Scientist: The target is the Cupin 2 conserved barrel domain-containing protein from Phytohabitans flavus: MVKSEEQTRPVRLDGWRDASLTRIAELPVGVSVVLYEVQPGGCMRLSGQEDHEALMVLAGSGWVEADDGDRQPVGSGHRVSVRPDDSVTIGTERGLALLSIFGGWMLPE

The starting antibody Fv, numbered sequentially along each chain, is: VH: EVQLQESGPSLVKPSQTLSLTCSVTGDSKLFEKYNWIRKFPGNKLEYMGYITPVEFINYNPSLESRISITRDTSKNQYYLQLNSVTTEDTATYFCARSTFTFTIRYWGQGTTLTVSS VL: QAVVTQESALTTSPGETVTLTCRSSTGAITTTNFANWVQEKPDHLFTGLIGGTSNRNPGVPARFSGSLIGDKAALTITGAQTEDEAIYFCALLYNFHLVFGGGTKLTVL

Structure prediction before any mutation:
């Protein structure tokens, strides 16, 4: 049985600014599909997750930055992969929407 | 280090609402679950439900009509409310933190609540 | 509703290998049940040992292992020690909530 969250909500955690998430689906086998929306000038931080998180930029543009400071541009259609031990910050000047799949499976590189 | 501590009243009368607090130390992660679990007299455990730091919530269907789990971001606290209690709700109540995949890693020490007239 | 069944009691000796089992009334246990094993010692001291069928939690001694054996989930203690005397619960995932077994009292003499 698939379970989903229909309501968008702001994220109130360290490293998050002007960003929200909507749960698209949560599967009983421990897989979550969420939409992140980052407002102009906002950011989000992904850190210390149990499993891989694979993200795809659906709209807008921005940047992804690992803790070592390397900042890479991202735009529509780009994929971002976050391994369990990695921490990244994702931000934007004009707005960014990303679809995320999180759980106990991996996407091909 | 992650620590969880339950608190609340030790006695509640039938038909009242049970309210418990889980105080958490340590960093929150986006999808880890804060679970409520109770142990009845006679050593039976019952899973009650969870909330995540981003307020994804799920309840045991057996309790869905009576249960509410909420949080307070500013205090890193998670709350259990159980309405219309009966003597059958007498138990030791635990909060427990699990991974996204329901692996239970950290348990509180529990708080015993008696429902009695 | 699922009923999860465990042995009520088992006795072993220090140095021996003992296996505790967990059965579901709904059929064979698979990896999608994300079996958990938890240990309870006196005064409500709970410790999570295993999740996801076989994944040992950090800090848990290597003598504890989890597996599927036939239709059951299993916790094996290889080289039991006197401090392993405890009650062991399994829990199985069904539709976003866990169902606990009745617990197995392990005595180490």
């Amino acid at each position: 049985m698939v379970k989903s969250e229909e309501q968008t909500r702001p994220v109130r955690l360290d490293g998050w600014r002007d960003a929200s998430l909507t749960r698209i689906a949560e599967l009983p086998v421990g897989v979550s599909v969420v939409l992140y929306e980052v407002q102009p000038g906002g950011c989000m931080r992904l850190s210390g997750q149990e499993d891989h998180e694979a993200l795809m930029v659906l709209a807008g543009s921005g940047w992804v930055e690992a803790d070592d400071g390397d900042r890479q541009p991202v735009g529509s259609g780009h994929r971002v992969s976050v391994r369990p031990d990695d921490s990244v910050t994702i931000g934007t000047e004009r707005g960014l929407a990303l679809l995320s799949i999180f759980g106990g499976w991996m996407l091909p590189e | 280090e992650v620590q969880l501590q339950e608190s609340g009243p030790s006695l509640v009368k039938p038909s009242q609402t049970l309210s418990l607090t889980c105080s958490v130390t340590g960093d929150s992660k986006l999808f880890e679950k804060y679970n409520w679990i109770r142990k009845f007299p006679g050593n039976k455990l019952e899973y009650m439900g969870y909330i995540t730091p981003v307020e994804f919530i799920n309840y045991n269907p057996s309790l869905e009509s009576r249960i509410s789990i909420t949080r307070d971001t500013s205090k890193n606290q998670y709350y259990l409310q159980l309405n219309s209690v009966t003597t059958e709700d007498t138990a030791t109540y635990f909060c427990a933190r699990s991974t996204f995949t329901f692996t239970i890693r950290y348990w509180g020490q529990g708080t015993t609540l008696t429902v009695s007239s | 509703q699922a009923v999860v069944t465990q042995e009520s009691a088992l006795t072993t000796s220090p140095g021996e290998t003992v296996t505790l089992t967990c059965r579901s009334s709904t059929g064979a246990i698979t990896t999608t049940n994300f079996a958990n094993w938890v240990q309870e010692k006196p005064d409500h001291l709970f410790t999570g040992l295993i999740g996801g069928t076989s994944n040992r939690n950090p800090g848990v001694p290597a003598r504890f292992s989890g597996s599927l054996i036939g239709d059951k989930a299993a916790l094996t203690i290889t080289g039991a020690q006197t401090e392993d005397e405890a009650i062991y619960f399994c829990a199985l995932l069904y539709n976003f909530h866990l169902v606990f077994g009745g617990g197995t009292k392990l005595t180490v003499l």

Colleague: All structures and binding changes here are computed predictions, with nothing measured in the lab.

Scientist: What does heavy F56L do?

Colleague: Predicted affinity is lower. In CDR-H2, heavy F56 rests against target E5, L21, R23 and V34. Leucine may be too small to cover that patch, though the model cannot place this candidate reliably.

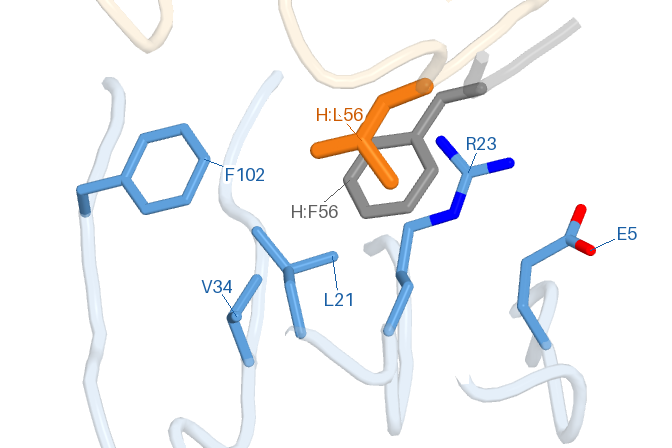
Heavy F56L near target L21, R23 and V34, with the old side chain gray, the new one orange and target residues blue. Throughout, dashed lines are the polar contacts of just the one model drawn; only those that persist from model to model count as bonds in the text.

Scientist: And heavy P53M, in the same loop?

Colleague: It scores below the parent. Heavy P53 touches target L13, and methionine yields no trustworthy structure. Proline's rigidity may help shape the loop.

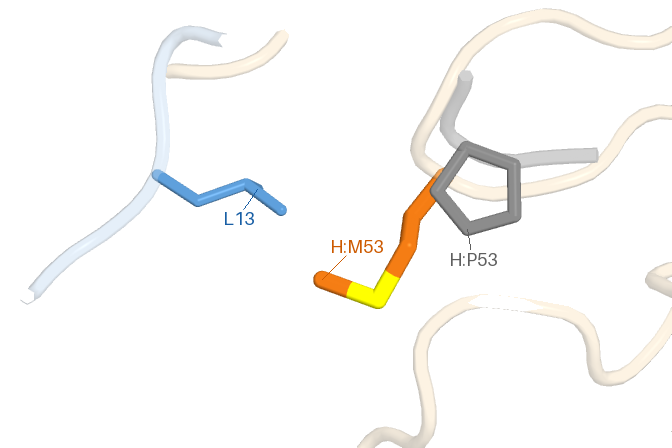
Heavy P53M beside target L13.

Scientist: How does light F34R fare?

Colleague: It scores about level, so the parent stays. This CDR-L1 position trades a hydrophobic contact with target V29 for a salt bridge to target E50, and the two perhaps offset each other.

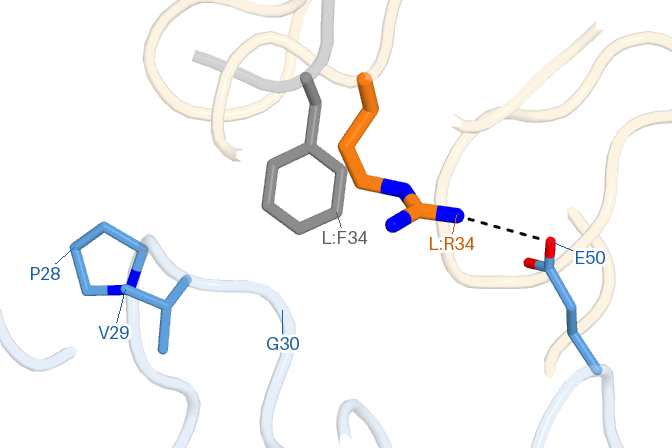
Light F34R with target V29 and E50.

Scientist: What about heavy T99Y?

Colleague: That is predicted to diminish binding. Heavy T99, in CDR-H3, lies against target E50 and hydrogen-bonds to it. Tyrosine keeps a hydroxyl but may be too bulky, and its modelled position is uncertain.

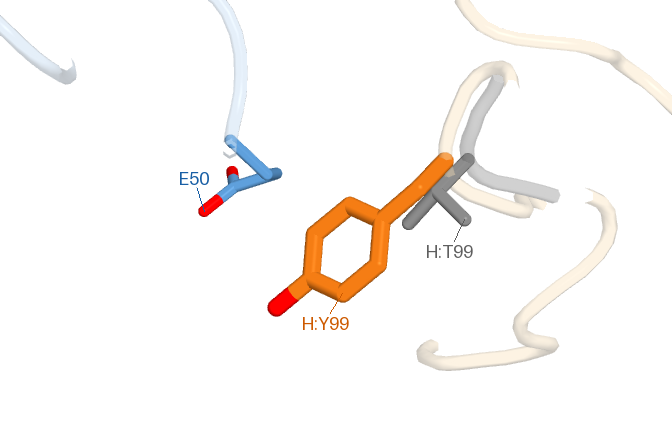
Heavy T99Y beside target E50.

Scientist: And light F96Y?

Colleague: Predicted affinity is essentially unchanged, and phenylalanine stays. In CDR-L3, its ring meets target K3, E26, L27 and P28. Tyrosine keeps the first two contacts and adds a hydrogen bond to the target E26 backbone, which may make up for losing the others.

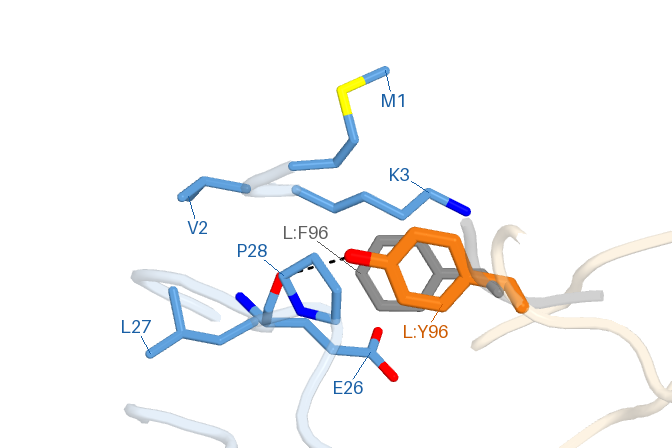
Light F96Y among target K3, E26, L27 and P28.

Scientist: What happens with heavy L30F?

Colleague: It underperforms badly in silico. Heavy L30, in CDR-H1, nestles against target W16 and Y36. A rigid ring may not fit there, although no dependable structure emerges to show a clash.

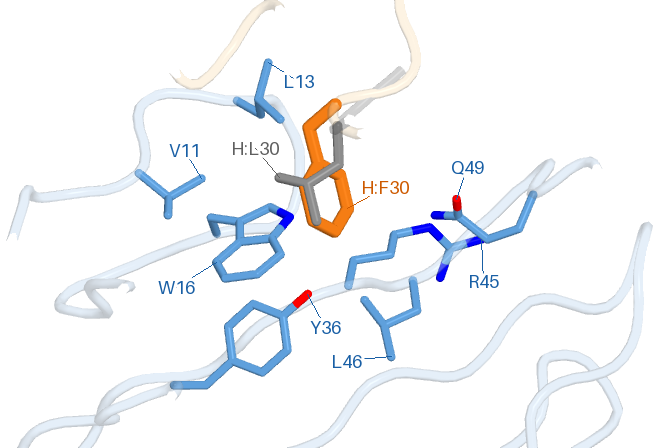
Heavy L30F near target W16 and Y36.

Scientist: How about light H97N?

Colleague: It scores above the parent and takes its place. Neither residue at this CDR-L3 position touches the target consistently. Heavy F100 gains a contact with target E26, so the effect may be indirect, but the contacts don't really explain it.

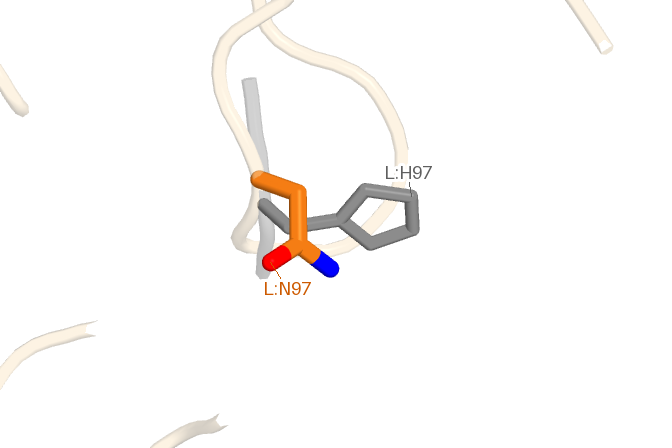
Light H97N, with no target residue close enough to draw.

Scientist: What comes of heavy V54W + light N95I + light F96Y?

Colleague: Predicted affinity is much lower. In the parent, heavy V54 contacts target L21 and bonds through its backbone to target R9, while light N95 hydrogen-bonds to the target M1 backbone. The candidate has no reliable placement. Light F96Y was neutral earlier, which casts suspicion on tryptophan's bulk or the lost asparagine amide, but neither is isolated.

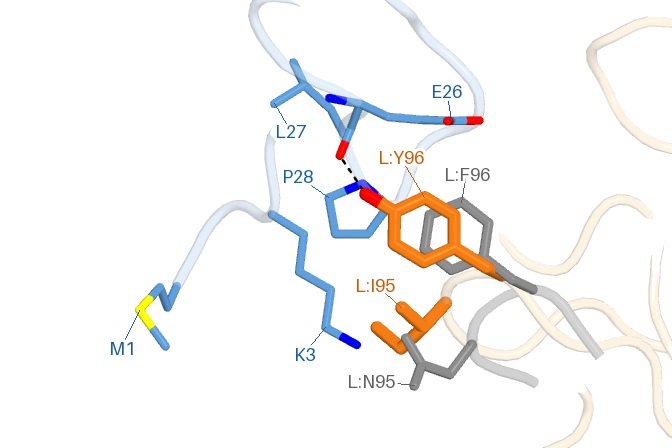
Light N95I and light F96Y near target M1, K3, E26 and P28.

Scientist: And heavy E55D + F100L + T101R?

Colleague: That set is far inferior by the score. In the parent, the heavy E55 backbone bonds to target R9, heavy F100 covers target E26, G30, V31, S32 and F102, and heavy T101 hydrogen-bonds to target E50. Arginine might suit that acid, yet could crowd CDR-H3 just as leucine removes a ring. With the structure unresolved, no single change takes the blame.

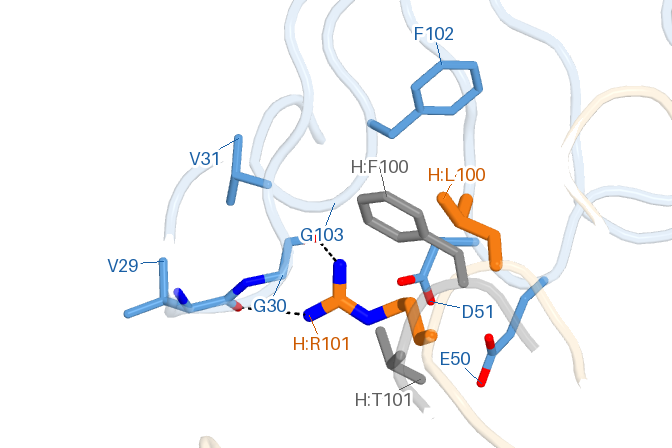
Heavy F100L and T101R near target G30, E50, D51 and F102.

Scientist: What does heavy K29G + F56W + F100H give?

Colleague: It is predicted to boost binding greatly and becomes the parent. Heavy K29 lay against target G48 and Q49, bonding to the former's backbone; glycine makes a backbone-to-backbone bond with that same residue. Heavy W56 leaves target E5, R9 and L21, keeps R23, and spreads over the strand residues E26, S32, V34 and F102.

Heavy H100 still touches target F102, but its polar ring hydrogen-bonds to target S32, and its backbone to target D51. Nearby, heavy E32 gains a bond to the target E50 backbone, while heavy P53 and E55 lose contacts. The gain belongs to the three changes together.

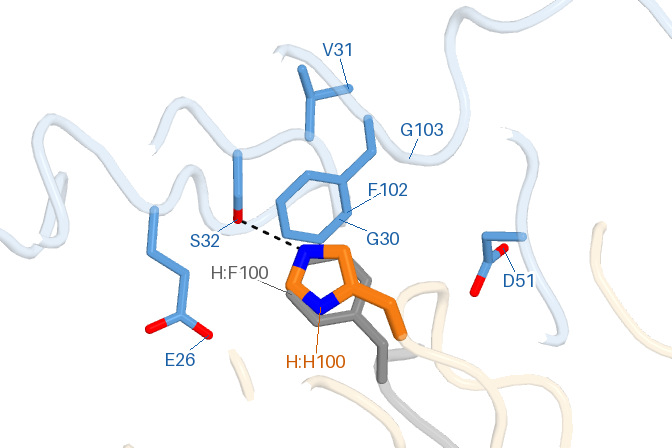
Heavy F100H with target S32, D51 and F102.

Scientist: How does heavy F31Y + heavy N58K + light N95M do?

Colleague: It scores far below the parent. Heavy F31 sits on the hydrophobic target L21, V34 and F102; tyrosine keeps only the last and hydrogen-bonds to target Y36. Heavy N58 bonds to target K3, whereas lysine merely grazes target E26. Light M95 touches target P28 but gives up the bond to target M1. Lost packing and lost hydrogen bonds could both contribute.

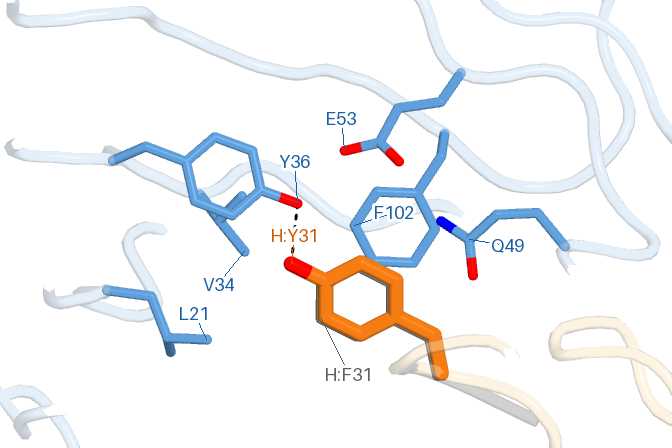
Heavy F31Y among target L21, V34, Y36 and F102.

Scientist: And heavy D27Y?

Colleague: It performs on a par with the parent in silico and is not kept. Heavy D27, in CDR-H1, only brushes target S47 and G48. Tyrosine leans on the latter, apparently too peripheral a contact to matter much.

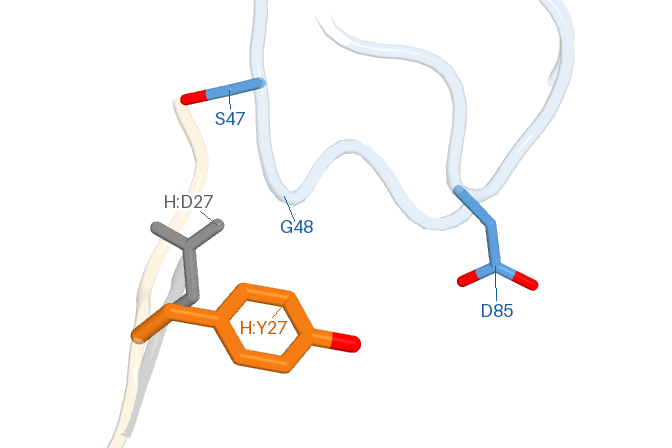
Heavy D27Y near target S47 and G48.

Scientist: What about heavy T101S?

Colleague: Predicted affinity is higher, and serine carries forward. In this parent, threonine rests against target G30 and G103. Serine hydrogen-bonds to target D51 and to the backbones of target G30 and G104. Dropping the methyl probably lets the hydroxyl reach those partners.

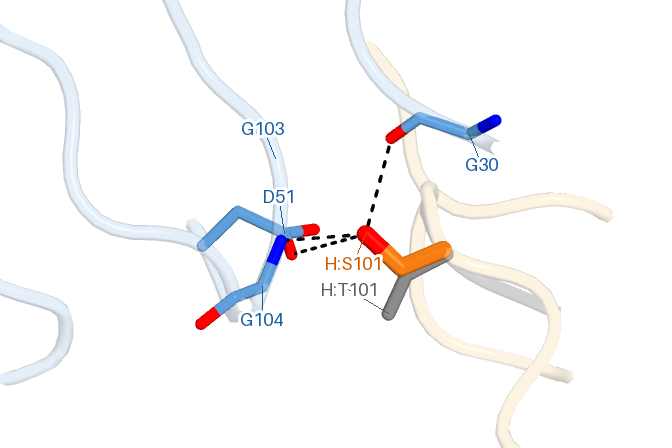
Heavy T101S among target G30, D51, G103 and G104.

Scientist: What does heavy W56F do here?

Colleague: It is predicted to diminish binding sharply. Phenylalanine returns to target R9 and L21, keeping R23 but abandoning E26, S32, V34 and F102. Heavy H100 also loses its bond to target D51. This reversal isolates tryptophan's value in this parent and, together with the leucine result, suggests that the patch rewards a broad aromatic surface.

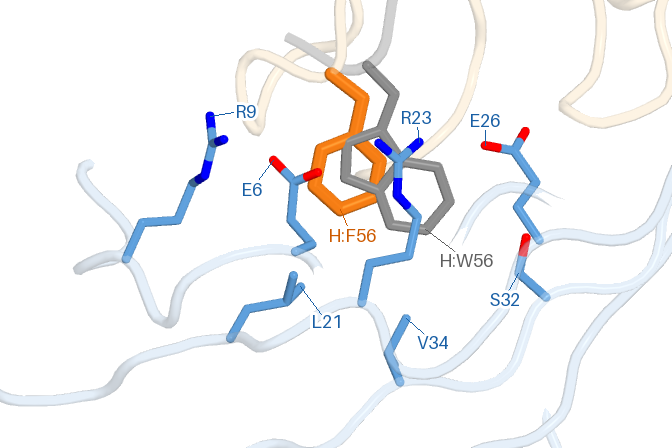
Heavy W56F with target R9, L21, R23, E26, S32 and V34.

Scientist: And heavy E32L?

Colleague: It is inferior by the score, so glutamate stays. Heavy E32, in CDR-H1, sits near the like charges of target E50 and D51, but also hydrogen-bonds to the target E50 backbone. Leucine keeps the packing and loses that bond, while heavy S101 loses its bonds to target G30 and G104. The polar network seems to outweigh any repulsion.

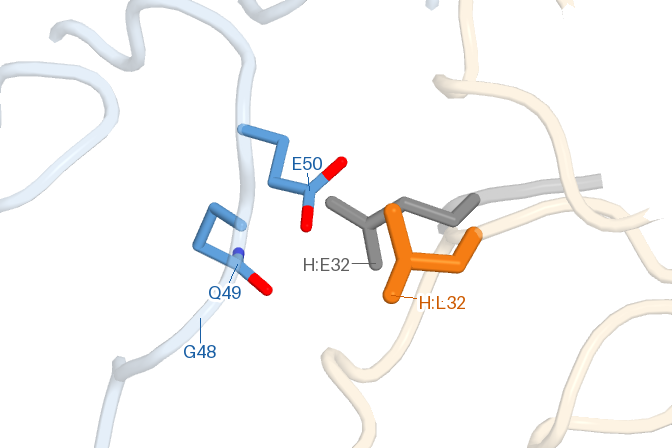
Heavy E32L beside target Q49 and E50.

Scientist: Which design comes out best overall?

Colleague: The one carrying light H97N and heavy K29G + F56W + F100H + T101S. It scores far above the start, with a confidently modelled interface: VH: EVQLQESGPSLVKPSQTLSLTCSVTGDSGLFEKYNWIRKFPGNKLEYMGYITPVEWINYNPSLESRISITRDTSKNQYYLQLNSVTTEDTATYFCARSTHSFTIRYWGQGTTLTVSS VL: QAVVTQESALTTSPGETVTLTCRSSTGAITTTNFANWVQEKPDHLFTGLIGGTSNRNPGVPARFSGSLIGDKAALTITGAQTEDEAIYFCALLYNFNLVFGGGTKLTVL

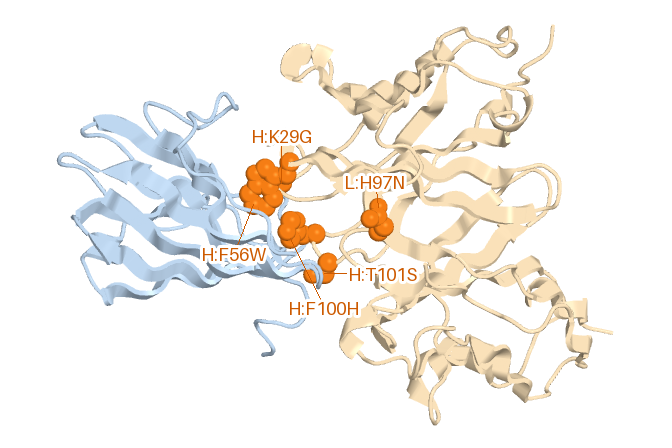
The final complex, with the target pale blue, the binder pale orange and side chains that differ from the start as orange spheres.

Scientist: So what does this target want from a binder?

Colleague: The predictions favor aromatic cover on its strands: tryptophan at heavy 56 across target R23, E26, S32, V34 and F102, with heavy F31 alongside and leucine at heavy 30 against target W16.

Around the target's G48 to D51 loop, they favor hydrogen bonding from heavy E32 and a small heavy S101. Heavy G29 and H100 add bonds too, though their support comes only from a combination. Heavy R97 and R105 form salt bridges to target E50, but go untested.

On the light chain, F34 and F96 cover target L27 to V29 between them and each tolerates a substitution, while N97 is favored without direct contact. The predictions argue against shrinking heavy 56, putting bulky rings at heavy 30 or 99, swapping heavy P53 for methionine, or making heavy E32 hydrophobic just because it sits near other acids.